Minibinder design against a bacterial YchJ-like protein

The target is a bacterial YchJ-like middle NTF2-like domain-containing protein.

Target sequence: MSQCPCGSSRQLEQCCLPFIKGEQQPQTAEQLMRSRYSAYTLVEVDYLIDTVCADKKHEHTAEAIKQWAEASEWLALEIIECQGGGADDSEGTVEFMATYKEDGTPRHHHELAQFRKDDGQWKFFDGLPAKPRQIKRDEPKVGRNDPCSCGSGKKFKKCCGR

Starting minibinder: QELSDFEKAKKIMKKLYDKMKKIDDEIGEYIVQYISSRAFFRGEGGPVEYLKKITDEEIIELFDLYDDEYDEENEKLKEEFLKAFREYLQ

Computed backbone of the complex, before any changes:
């Protein structure tokens, strides 16, 4: 099975691997994000270091990256939203959710990743907390702080959502 | 024989995941998953030292990103999260 781990539905050799091998350069922040995720699943430590912005590289070590990548059984990547980060942009963000197992326990990693062009190449800058993921429904979900639909006049979290 | 800093941090984080999610499943996971990624991904002093240096204010800021309403329920949850976080640090 050679389907790309990044979830693009393409073969690894025709999706992220050319970027990881340095044969091609990511043209968008999303391509870089997908390739960095694939690199984590393949424990491609040098690629992960090399794709960090120069002024942020001191915050990353090969040992830490290797330990994190090896400790996790990576299951899926979902790209939630991209802002900027196109071929002609110099900055962008990619909000994503990665699902993995740690010692058999499913975990989620939800991040708003920031990217910048560094000498003309897309690089990872920093990860920020993402806003909470909204659940899609056939009808709008009642928020924690919305009036409860039961008519009590209380917030949902203090009434039916307890 | 002696646990590495990485393994010590994994042990701390496992306990934090369990406790925080028990207080509130969604908010607890939101806070802890971000803290975990910062501790393991970016720590020149190592993940255990990072965890010990997290301030109450940083935990509250993460809570406020999830739910910034000022009310009795949120203040109670914030207090429970702060207490749980401090109990599982060395």
């Amino acid at each position: 099975m050679s389907q790309c781990p990044c979830g693009s539905s393409r073969q690894l050799e025709q999706c992220c691997l050319p970027f990881i091998k340095g044969e091609q350069q990511p043209q968008t922040a999303e391509q870089l994000m997908r390739s960095r995720y694939s690199a984590y699943t393949l424990v491609e430590v040098d690629y992960l270091i090399d794709t960090v912005c120069a002024d942020k590289k001191h915050e990353h070590t090969a040992e830490a990256i290797k330990q994190w990548a090896e400790a996790s059984e990576w299951l899926a990547l979902e790209i939630i939203e991209c802002q900027g980060g196109g071929a002609d942009d110099s900055e962008g963000t990619v909000e994503f959710m990665a699902t993995y197992k740690e010692d058999g326990t499913p975990r989620h990693h939800h991040e708003l990743a920031q990217f910048r062009k560094d000498d003309g190449q897309w690089k990872f800058f920093d990860g920020l907390p993402a806003k909470p993921r909204q659940i899609k429904r056939d009808e709008p979900k009642v928020g924690r702080n919305d009036p409860c639909s039961c008519g009590s006049g209380k917030k949902f979290k203090k009434c039916c959502g307890r | 024989q002696e646990l590495s800093d990485f393994e010590k941090a994994k042990k701390i984080m496992k306990k934090l995941y369990d406790k925080m999610k028990k207080i509130d499943d969604e908010i607890g996971e939101y806070i802890v998953q971000y803290i975990s990624s910062r501790a393991f991904f970016r720590g020149e002093g190592g993940p255990v030292e990072y965890l010990k240096k997290i301030t109450d204010e940083e935990i509250i800021e993460l809570f406020d990103l999830y739910d910034d309403e000022y009310d009795e329920e949120n203040e109670k949850l914030k207090e429970e999260f702060l207490k749980a976080f401090r109990e599982y640090l060395q």

All structures and binding effects here are computed rather than measured, and may be mistaken.

Design 1. The changes are Q33E/D71E/E73Q. Binder Gln33 hydrogen-bonds to the backbone of target His110, Asp71 forms salt bridges with target Lys155 and Lys157, and Glu73 grazes the latter. The prediction is a large loss of affinity relative to the start. The binder shifts, Glu33 rests against target His108, and the other new residues make no lasting contact. Glu71 keeps its charge but loses its partners, so side-chain length may matter there.

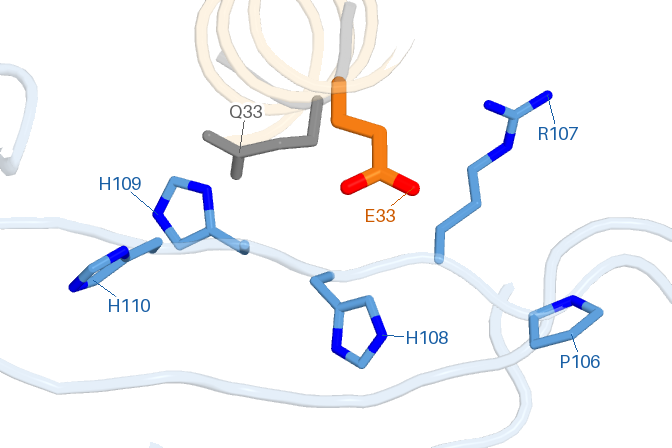
Q33E beside target His108 and His110, with the old side chain gray, the new one orange and target residues blue. Throughout, dashed lines are the polar contacts of just the one model drawn; the description keeps to bonds found in a majority of the models.

Design 2. Y34F/D71G/N74L alters Asp71 along with Tyr34, which hydrogen-bonds to the backbone of target Gly127, and Asn74, which bonds to target Arg144 and Lys157. The modelled complex is much looser than with the incumbent, still the starting design. Phe34 retains packing against target Leu128 and Pro129, but the polar contacts at the changed positions vanish and the binder moves. They may have been holding it in register.

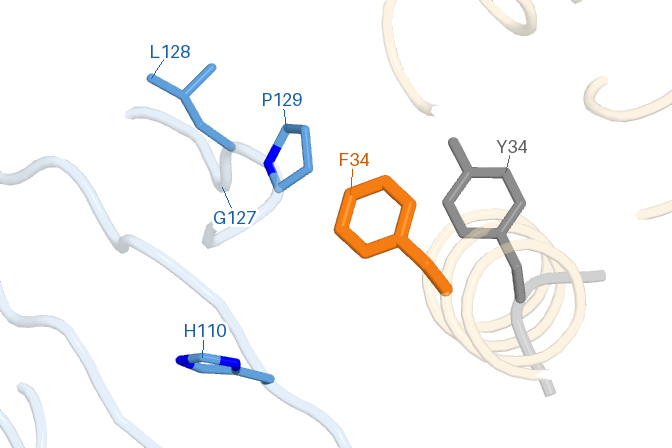
Y34F near target Gly127, Leu128 and Pro129.

Design 3. F6Y/E44G replaces Phe6, which lies against target Gln67, Trp68 and Ala71, and Glu44, which brushes target His58 and Glu59. The pair is expected to lower affinity. Tyr6 adds a hydrogen bond to target Glu102, and Gly44 makes a backbone bond with target Glu59, while binder Gln33 and Tyr34 lose their bonds to the target backbone. This trade does not clearly explain the result.

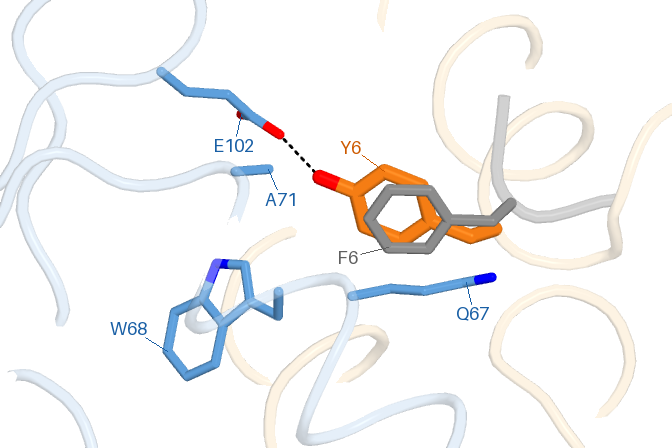
F6Y among target Gln67, Trp68, Ala71 and Glu102.

Design 4. Q33N/F40Y changes the binder's second helix, where Gln33 bonds to target His110 and Phe40 leans on target Trp68. The computed binding call is a loss. The shorter Asn33 bonds to the backbone of target His108 instead, and Tyr40 keeps the ring contact while hydrogen-bonding to target Glu102. Neither contact offers an obvious cause.

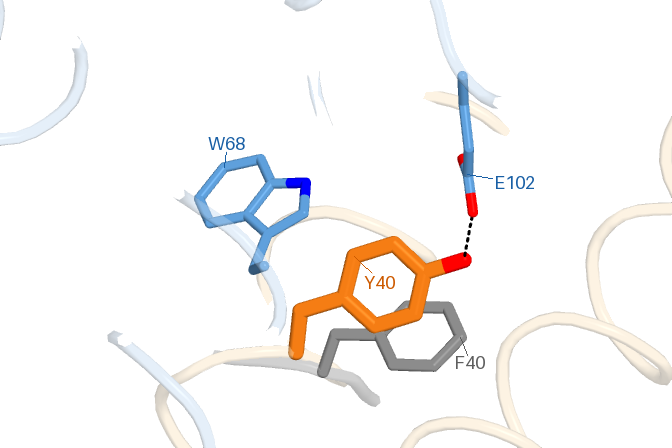
F40Y beside target Trp68 and Glu102.

Design 5. In S4T/F41M/E44G, Ser4 has no lasting target contact, Phe41 sits against target Tyr40, and Glu44 skims target His58 and Glu59. The variant's predicted affinity increases, and it becomes the incumbent. Met41 touches target Trp68 as well as Tyr40, Gly44 grazes target Glu59 and Thr61, and Thr4 stays clear. Flexible methionine may fit between these aromatic rings better than phenylalanine, though no change is isolated.

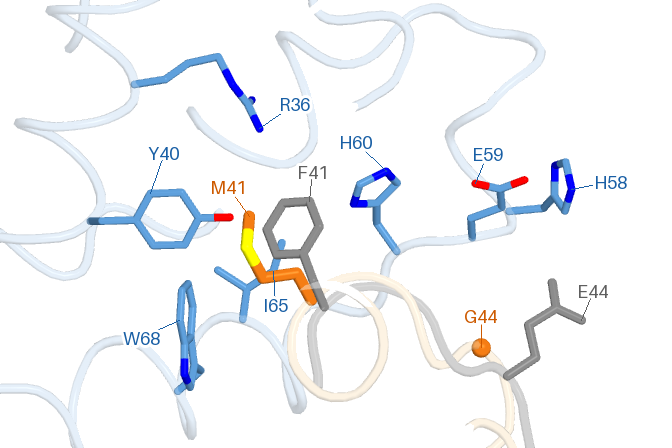
F41M/E44G near target Tyr40, Glu59 and Trp68.

Design 6. The changes are Y34D/E69P/E73D/L77K. Binder Tyr34 engages target Gly127 through Pro129, Glu69 meets target Asn145, and Glu73 and Leu77 brush target Lys157 and Arg144, respectively. Against the incumbent, this is predicted to be a far poorer binder. Asp34 hardly reaches the target, Pro69 meets target Lys136, and Asp73 and Lys77 have no stable partners. The binder shifts, plausibly because a small acid cannot replace a ring on a nonpolar surface.

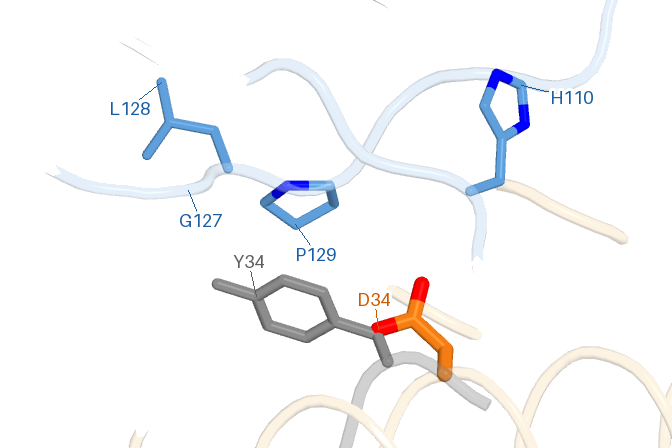
Y34D near target His110, Leu128 and Pro129.

Design 7. F40I/N74I replaces the binder's ring against target Trp68 and its amide bonded to target Lys157. The model points to a large loss of affinity. Ile40 still touches that tryptophan, but Ile74 only grazes target Arg144. Isoleucine offers neither a flat aromatic face nor a side-chain hydrogen bond, and either shortcoming could contribute.

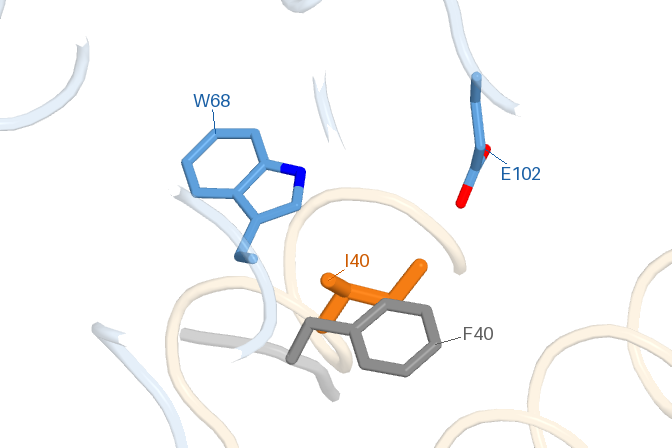
F40I beside target Trp68 and Glu102.

Design 8. F6Y/Q33N/F40Y/L77V adds hydroxyls to the binder's phenylalanines on target Trp68 and shortens Gln33, bonded to target His110, and Leu77, at the edge of target Arg144. The modelled complex is tighter, and all these changes carry forward. Both tyrosines keep the packing, Asn33 makes only glancing contact and Val77 none. Binder Thr4 now bonds to target Gln67, and Ser37 reaches target Trp68. Better seating on that helix may explain why changes rejected in designs 3 and 4 succeed here, in different company.

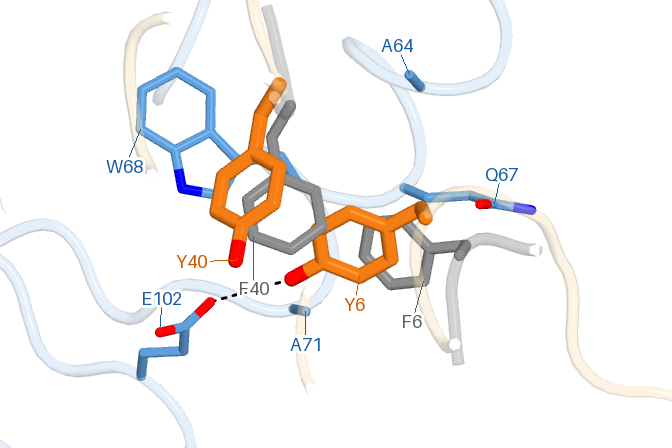
F6Y/F40Y around target Gln67, Trp68 and Ala71.

Design 9. R38E/R42K/L62Q/E69Y removes binder arginines paired with target Glu111 and Asp126, a leucine on target Pro129, and a glutamate paired with target Lys155 and Lys157. The set is expected to lower affinity sharply. The binder cannot be placed reliably, so its new contacts are unknown. Repulsion between Glu38 and the target's acidic patch is one plausible cause.

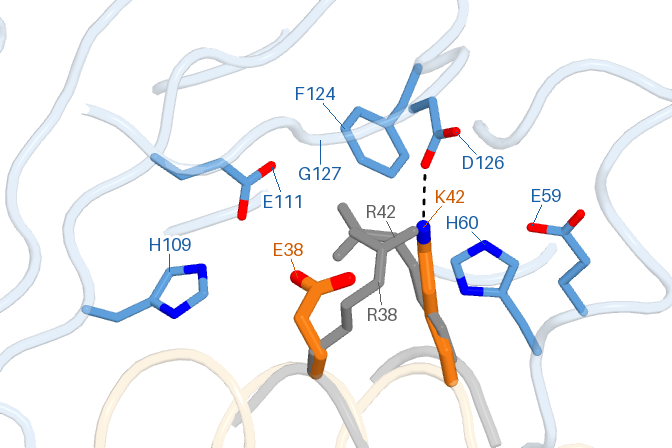
R38E/R42K with target Glu111, Phe124 and Asp126.

Design 10. The changes are Y40K/M41E/R42Y/L62E. Binder Tyr40 and Met41 share target Trp68, Arg42 pairs with target Glu111 and Asp126, and Leu62 covers target Pro129. The computed binding call is a heavy loss. No dependable arrangement of the complex emerges. Burying charges among aromatic rings while giving up the arginine's salt bridges is probably costly.

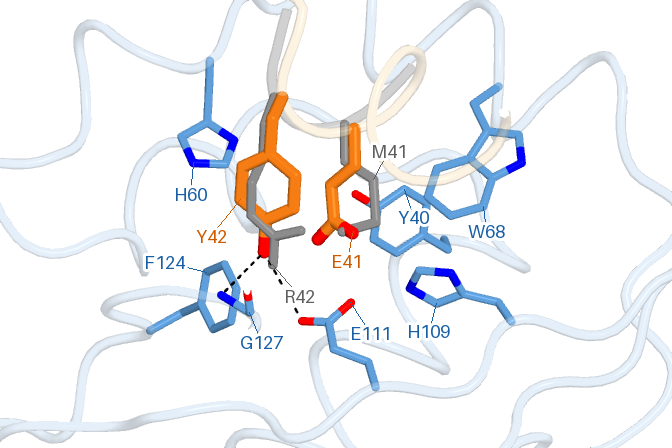
M41E/R42Y with target Tyr40, Trp68 and Glu111.

Design 11. Y30R/D67W/E69L replaces Tyr30, bonded to the backbone of target Ala130, and the loop acids Asp67 and Glu69, which between them pair with target Arg144, Lys155 and Lys157. The variant's predicted affinity decreases. Arg30 and Leu69 only skim the target, Trp67 finds no stable partner, and binder Asp71 loses its bridge to target Lys157. This basic patch appears to prefer acids to hydrophobic bulk.

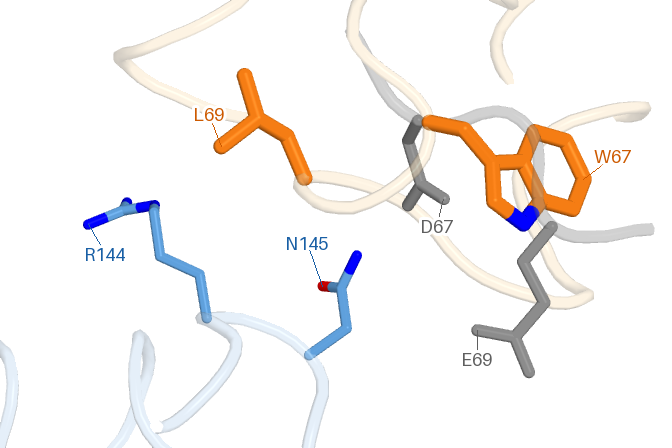
D67W/E69L near target Arg144 and Asn145, with the old binder overlaid on the new pose.

Design 12. M41W/F63Q changes Met41, nestled among target Tyr40, Trp68 and His109, and Phe63, which grazes target Arg144. The result is predicted to be a much poorer binder than the incumbent. Trp41 additionally reaches target Trp74, Phe96 and Ala98, while Gln63 makes no lasting contact. However, binder Arg42 loses its packing against target His60, and Gly44 its bond to target Thr61. The bulky indole may gain its contacts by displacing its neighbors, though F63Q could also contribute.

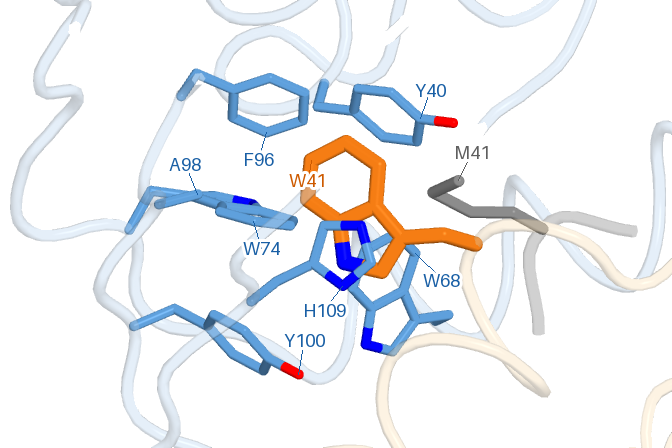
M41W among target Tyr40, Trp68, Trp74, Phe96 and His109.

Design 13. In E26Y/Y30E/Y34F/L62P, Glu26 brushes target Val142 and Arg144, while binder Tyr30, Tyr34 and Leu62 line the target stretch from Leu128 to Pro132. The prediction is a large drop in affinity. Tyr26 has no stable partner, Glu30 turns to target His108, and Phe34 and Pro62 touch target Pro129. Thinner packing along this stretch is a likely cause, and proline may also distort the binder's fourth helix.

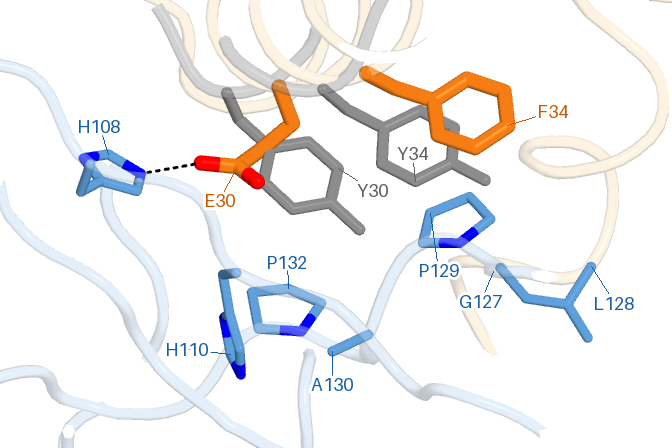
Y30E/Y34F near target His108, Pro129 and Pro132.

Design 14. Y6R/Y40R replaces the binder tyrosines that rest on target Trp68. The modelled complex is far looser than with the incumbent. Both arginines form salt bridges with target Glu102, but Arg6 leaves the target helix and Arg40 approaches the like charge of target Arg107. Binder Thr4 also loses target Gln67. The new ion pairs apparently cannot repay the lost aromatic packing.

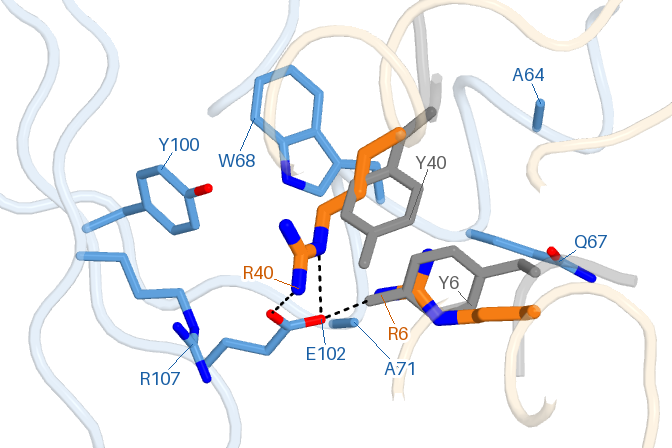
Y6R/Y40R near target Trp68, Glu102 and Arg107.

Design 15. The changes are I27V/Y40F/L65F/N74T. Binder Ile27 leans on target Arg144, Tyr40 on target Trp68, and Leu65 on target Pro129 and Lys131, while Asn74 bonds to target Arg144 and Lys157. Together they are expected to lower affinity. Phe40 keeps its contact and Phe65 adds target Ala130, but Val27 and Thr74 scarcely reach the basic patch. A weaker hold there may outweigh the added packing.

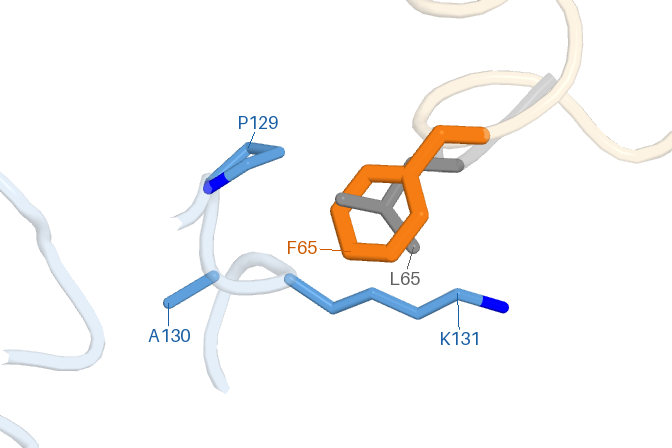
L65F beside target Pro129, Ala130 and Lys131.

Design 16. M20F/V32A changes Met20, which has no lasting target contact, and Val32, which brushes target Arg107. The computed binding call is a gain, and both changes are kept. Neither new residue holds the target, although binder Glu73 now rests against target Lys158. The contacts explain little, and altered packing within the binder is only a possibility.

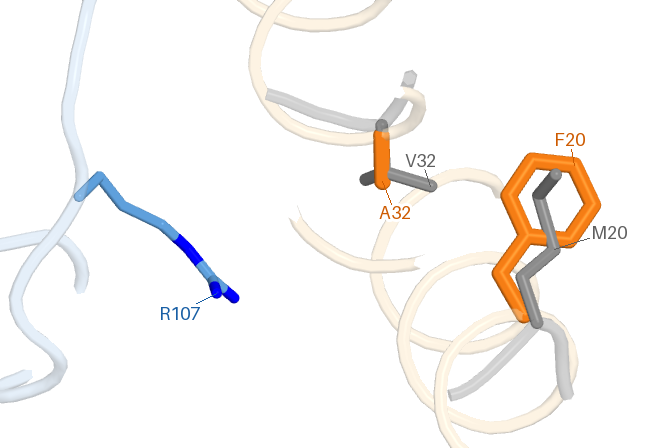
M20F/V32A with target Arg107.

Design 16 is the best overall and is predicted to bind far better than the start. It carries S4T/F6Y/M20F/V32A/Q33N/F40Y/M41 from the earlier gains and its own, with the methionine introduced by F41M, along with E44G/L77V.

Final sequence: QELTDYEKAKKIMKKLYDKFKKIDDEIGEYIANYISSRAYMRGGGGPVEYLKKITDEEIIELFDLYDDEYDEENEKVKEEFLKAFREYLQ

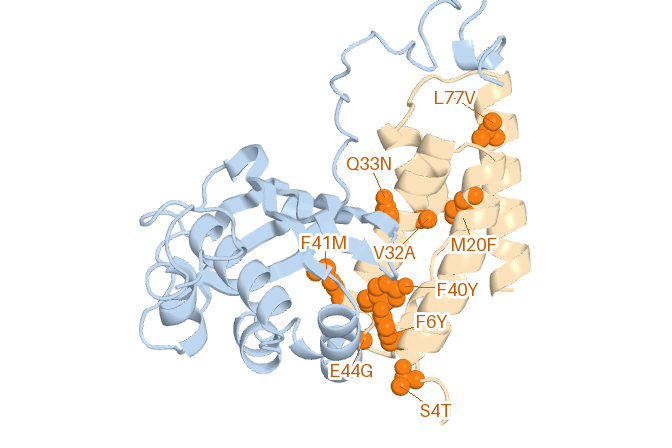
The whole final complex, with the target pale blue, the binder pale orange and side chains that differ from the start as orange spheres.

The predictions favor a binder that matches several distinct target surfaces, though grouped changes leave individual contributions uncertain. Around target Trp68, they favor aromatic rings at binder positions 6 and 40 and a flexible methionine at 41, with Thr4 and the Gly44 backbone supplying hydrogen bonds nearby. Opposite target Asp126, they favor arginines at 38 and 42. Along target Leu128 to Pro132, they favor tyrosines at 30, 34 and 66 and leucines at 62 and 65. Against target Arg144, Lys155 and Lys157, they favor the binder acids Asp67, Glu69 and Asp71, supported by the amide of Asn74.

Designs fare worse in the predictions when they put charges in place of the aromatic contacts, reverse the charge at 38, place tryptophan at 41, introduce prolines at 62 or 69, or disturb the acidic loop and Asn74. Extra local contacts tend not to help when established ones are lost elsewhere.